Biochemist: This site on thioredoxin mixes exposed hydrophobic side chains with acidic ones, across a helix and a loop. How does a minibinder cover such a surface while satisfying its polar groups?

The target is: MTKIEVLGTGCAKCKRLFANTEQAIKELNITVDLVKIETLDQIAERGVMMTPALIINDEIVAEGRVPDVKEIKALLSE

The starting binder is: SLEDLMKFKDLARRFKITVRKEMKENAGNPEVMKKYRKILSLADQVIATDDEDEARRLMREIIAIHLEIQAILN

Structural biologist: Every structure and binding effect here is a model's prediction, with no assay behind it.

Biochemist: Binder Arg14, in helix 1, hydrogen-bonds to the target's Gly47 backbone and rests against Met49. Would R14I likely compromise the binder's hold?

Structural biologist: Yes, it is predicted to loosen severely. No reliable bound arrangement emerges, but isoleucine's side chain cannot make that hydrogen bond, which may explain the loss.

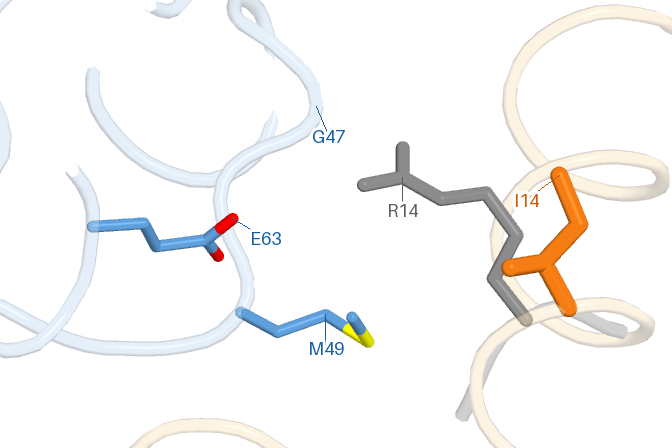
R14I overlaid on the starting pose, with the old side chain gray, the new one orange, and target Gly47, Met49 and Glu63 blue. Here and below, any dashes link polar atoms that lie close in one sampled model; a bond that most other predictions lack is treated as absent in the text.

Biochemist: Binder Ile63, in helix 3, touches target Ile43 and Ala44. Does I63L weaken or strengthen the association?

Structural biologist: It is expected to weaken it. The mutant's placement is uncertain; perhaps leucine's different branching fits this version of the interface poorly.

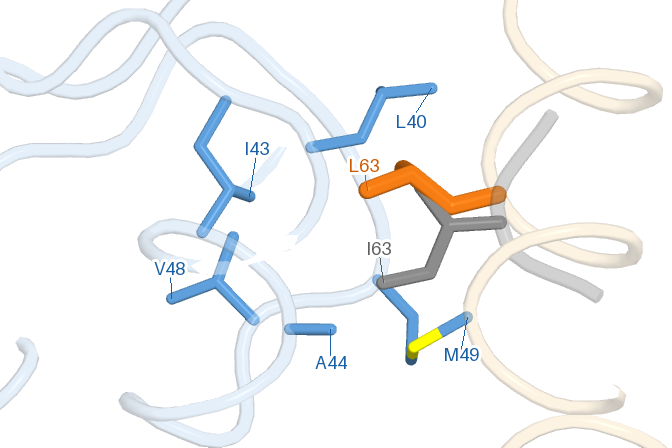
I63L beside target Ile43 and Ala44.

Biochemist: Binder His66 hydrogen-bonds to the target's Met49 backbone and contacts Met50. What would you anticipate from H66I?

Structural biologist: A steep predicted decline, with no dependable pose. A purely hydrocarbon side chain probably serves the loop's polar backbone badly.

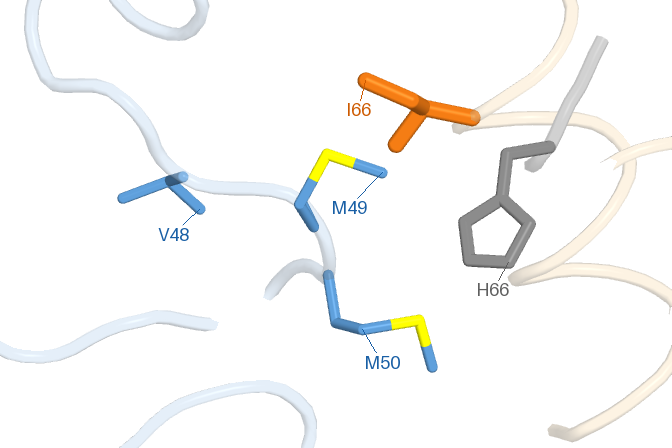
H66I near target Val48, Met49 and Met50.

Biochemist: Binder Arg60 lies against target Leu40 and forms a salt bridge with Asp41. Does R60V strengthen or weaken the complex?

Structural biologist: It greatly strengthens the modelled complex and becomes the baseline for further substitutions. Valine touches both residues, while binder Thr18 gains contact with target Met49, and binder Arg56 with target Glu45. A compact side chain may let the helices settle closer, outweighing the lost bridge.

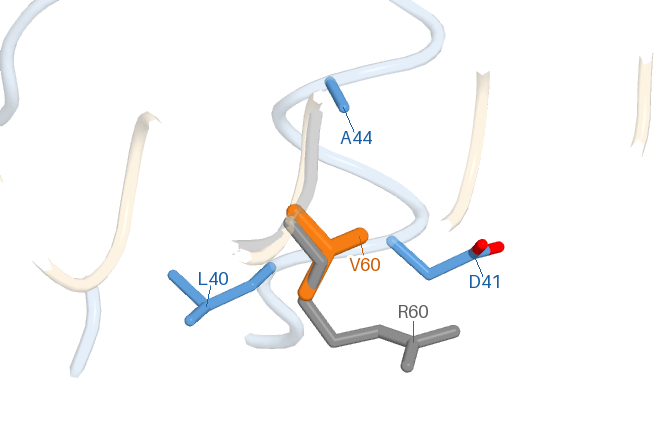
R60V facing target Leu40, Asp41 and Ala44.

Biochemist: Binder Leu67 only grazes target Leu40 and Thr51. How does L67F alter the interaction?

Structural biologist: The computed interaction is sharply diminished. Phenylalanine presses against both, but binder Arg56 loses its packing against target Asp41. The rigid ring may wedge helix 3 out of position.

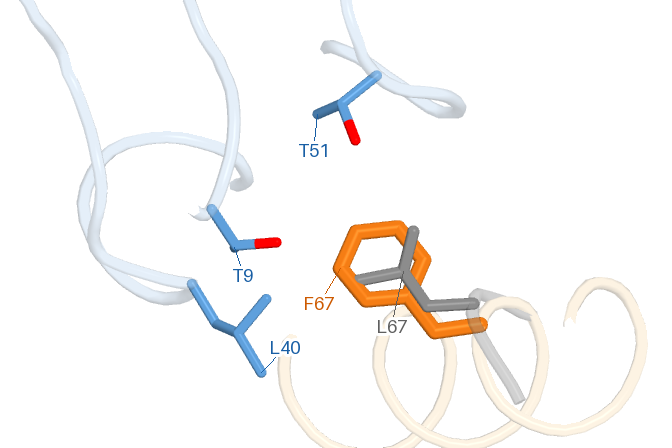
L67F among target Thr9, Leu40 and Thr51.

Biochemist: So Leu67 keeps its light touch, while binder Gln70 has no lasting target contact. Would L67M/Q70R compromise the hold?

Structural biologist: Unlikely; it is predicted to tighten, and both substitutions join the baseline. Met67 just brushes target Thr9 and Leu40, whereas Arg70 lies along target Met50 and hydrogen-bonds to the Thr51 backbone. That suggests useful anchoring on the loop, though the two contributions cannot be separated.

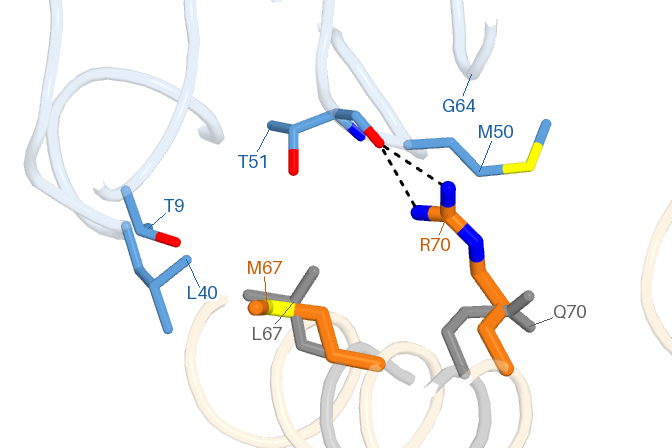
L67M/Q70R with target Thr9, Leu40, Met50 and Thr51.

Biochemist: Binder Phe8 covers target Ala44 and Glu45, and Arg70 has those loop contacts. Does F8H/R70F weaken or strengthen the association?

Structural biologist: It weakens it greatly in the prediction, leaving no trustworthy pose. A more polar ring at 8, the missing hydrogen-bond donor at 70, or both could be responsible.

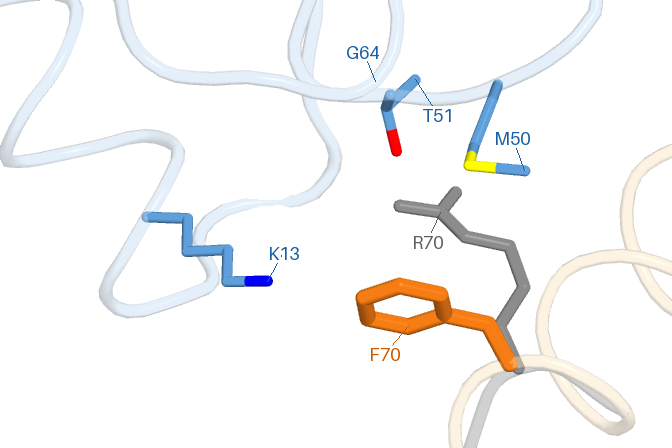
R70F near target Met50 and Thr51.

Biochemist: Besides touching Gly47 and Met49, binder Arg14 now forms a salt bridge with target Glu63. Binder Arg56 packs and pairs with target Asp41 and Glu45. What would you anticipate from R14F/R56N?

Structural biologist: A large decline in predicted binding, with the geometry unresolved. Removing two positive charges opposite acidic residues is a plausible cause, but their shares are unknown.

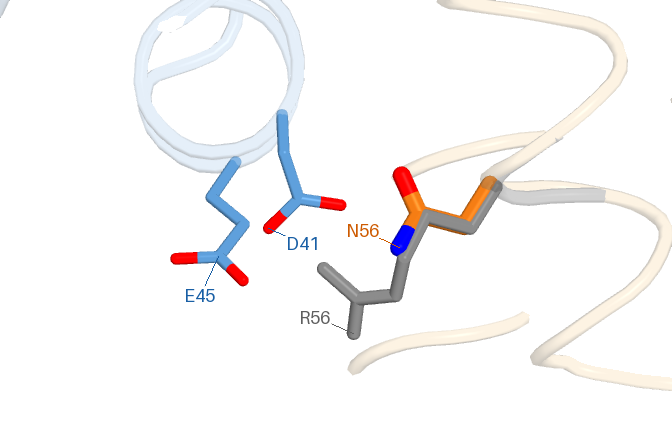
R56N overlaid on the baseline pose, beside target Asp41 and Glu45.

Biochemist: Binder Asp4, early in helix 1, makes no consistent target contact. Does D4M strengthen or weaken the complex?

Structural biologist: It is predicted to strengthen it, so Met4 enters the baseline. Methionine reaches target Glu45, probably adding packing while removing a negative charge near that carboxylate.

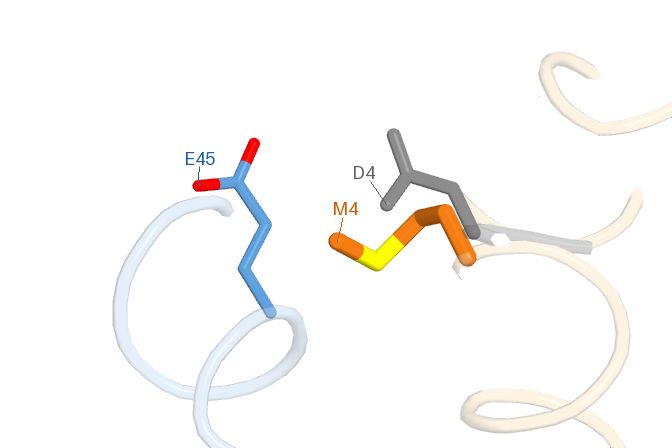
D4M next to target Glu45.

Biochemist: Binder Arg14 still engages target Gly47, Met49 and Glu63, while binder Arg56 touches target Asp41 and pairs with Glu45. How does R14W/R56W alter the interaction?

Structural biologist: The modelled interaction is heavily diminished, and the mutant cannot be placed reliably. Tryptophan's broad surface apparently cannot replace the charge pairing, although neither substitution is isolated.

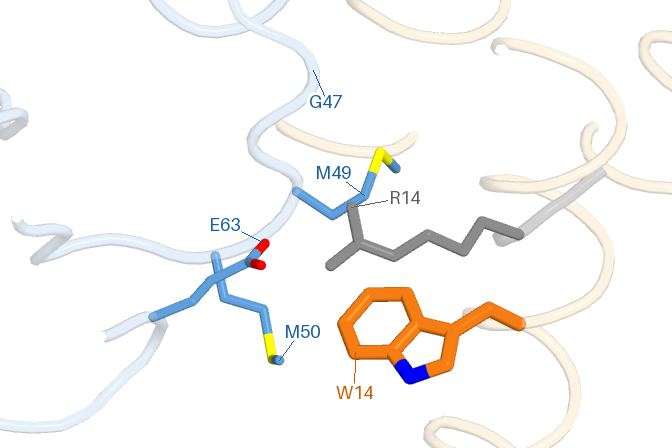
R14W with target Gly47, Met49 and Glu63.

Biochemist: Binder Val60 sits against target Leu40 and Asp41. Would V60I compromise the hold?

Structural biologist: Unlikely; the predicted hold stays about the same, and the baseline keeps valine. Isoleucine touches the same residues, so its extra carbon seems tolerated without adding much.

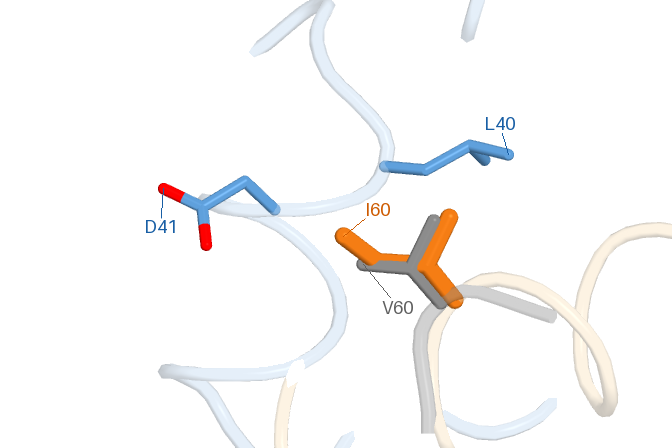
V60I against target Leu40 and Asp41.

Biochemist: Binder Asp50, in a loop, has no stable target partner, and Ile63 now contacts just target Ala44. Does D50K/I63L weaken or strengthen the association?

Structural biologist: Neither, by the prediction, so the baseline stands. Lys50 finds no partner either, while Leu63 touches target Leu40, Ala44 and Met49. The altered interface may accommodate leucine better than the starting one, or the charge reversal may offset a cost.

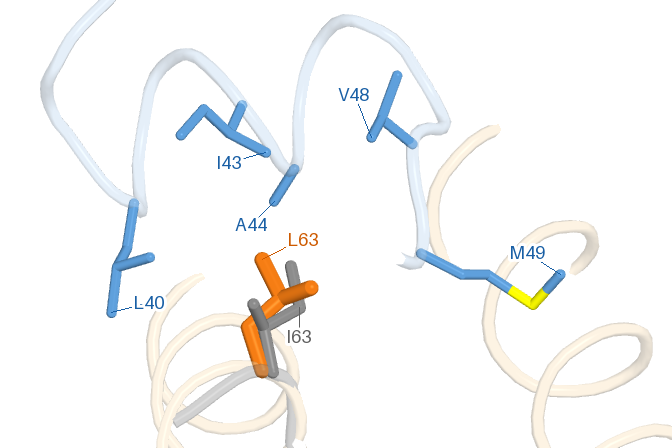
I63L among target Leu40, Ala44 and Met49.

Biochemist: In this baseline, binder His66 simply rests on target Met50. What would you anticipate from H66E?

Structural biologist: A decline in computed binding. Glutamate still touches Met50, and binder Met67 gains packing against target Leu40, but binder Arg70 loses both its Met50 contact and its Thr51 hydrogen bond. The new carboxylate, one helical turn away, may draw that arginine off the target.

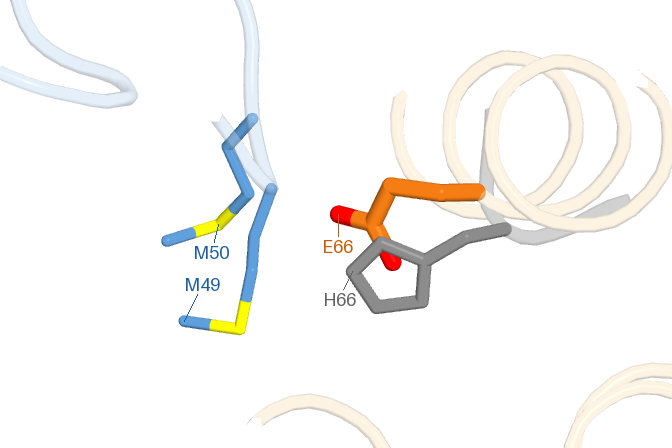
H66E beside target Met49 and Met50.

Biochemist: Binder Arg57 has no persistent target contact, and Ile63 sits on target Ala44. Does R57K/I63L strengthen or weaken the complex?

Structural biologist: It is expected to do neither, and is not carried forward. Lys57 stays unengaged, and Leu63 again meets target Leu40, Ala44 and Met49. The same result with a different companion suggests that this baseline tolerates leucine, without profiting from its wider contacts.

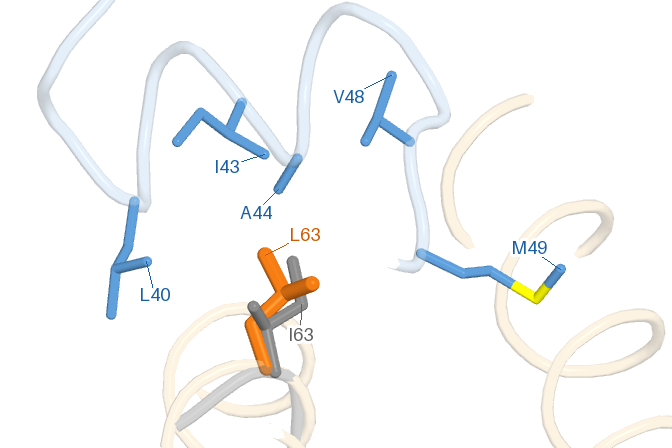
I63L with target Leu40, Ile43, Ala44 and Met49.

Biochemist: Return to binder Val60, against target Leu40 and Asp41. How does V60W alter the interaction?

Structural biologist: The predicted interaction is greatly diminished. Tryptophan contacts target Leu40 and Ile43, but binder Phe8 and Arg56 stop packing against target Glu45, and binder Arg14 loses its bridge to Glu63. Bulk here probably props the partners apart, consistent with valine and isoleucine also outperforming arginine.

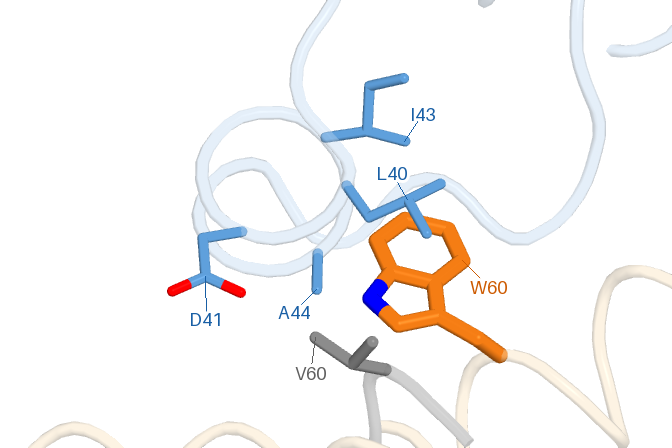
V60W facing target Leu40, Asp41 and Ile43.

Biochemist: Binder Phe8 lies over target Ala44 and Glu45. Would F8A compromise the hold?

Structural biologist: Yes, severely, according to the prediction. Alanine keeps no regular contact, and binder Arg56 loses its packing and salt bridge with Glu45. The ring may both cover the target helix and position that glutamate for pairing.

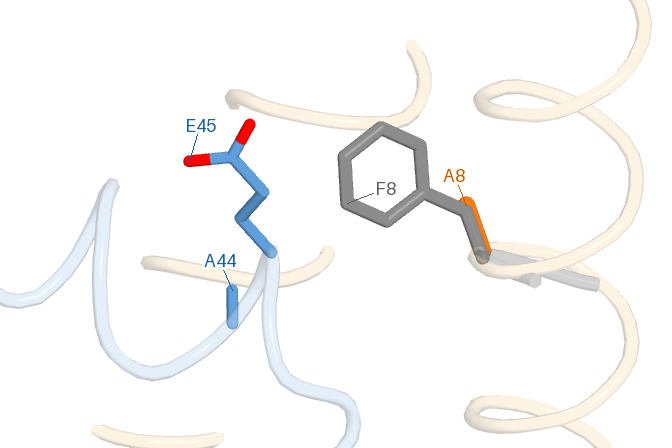
F8A opposite target Ala44 and Glu45.

Biochemist: Which design ranks best overall?

Structural biologist: The one carrying D4M/R60V/L67M/Q70R, with a confidently modelled interface and predicted binding far better than the start's.

Its sequence is: SLEMLMKFKDLARRFKITVRKEMKENAGNPEVMKKYRKILSLADQVIATDDEDEARRLMVEIIAIHMEIRAILN

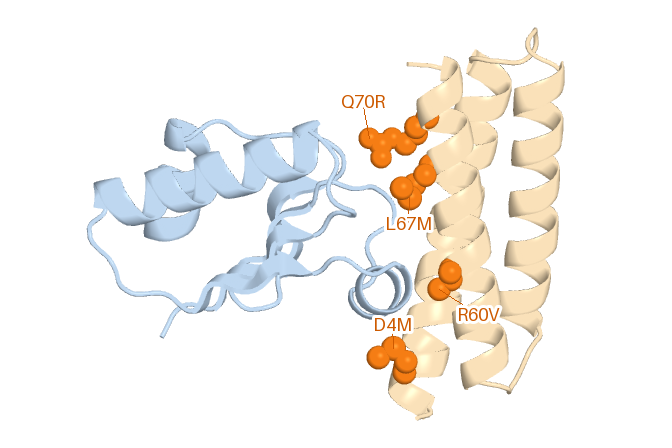
The whole final complex, with the target pale blue, the binder pale orange, and side chains that differ from the start as orange spheres.

Biochemist: What does this target want from a binder?

Structural biologist: Along the target helix, the predictions favor compact hydrophobic binder residues: valine or isoleucine at 60 against Leu40 and Asp41, and isoleucine at 63 over Ala44, with leucine tolerated in some settings. Around target Glu45, they favor the binder's aromatic Phe8, flexible Met4 and positive Arg56.

At the target loop, they favor side chains that combine packing with polar groups. Binder Arg14 reaches the Gly47 backbone and nearby Glu63, binder Arg70 reaches the Thr51 backbone, and binder His66 rests on Met50. Binder Leu11, Phe15 and Thr18 add packing, though no mutant probes them.

The predictions argue against large rings at 60 or 67, alanine at 8, isoleucine or glutamate at 66, and hydrophobic replacements for Arg14. They also favor keeping Arg56 and Arg70, although those are changed only alongside other positions.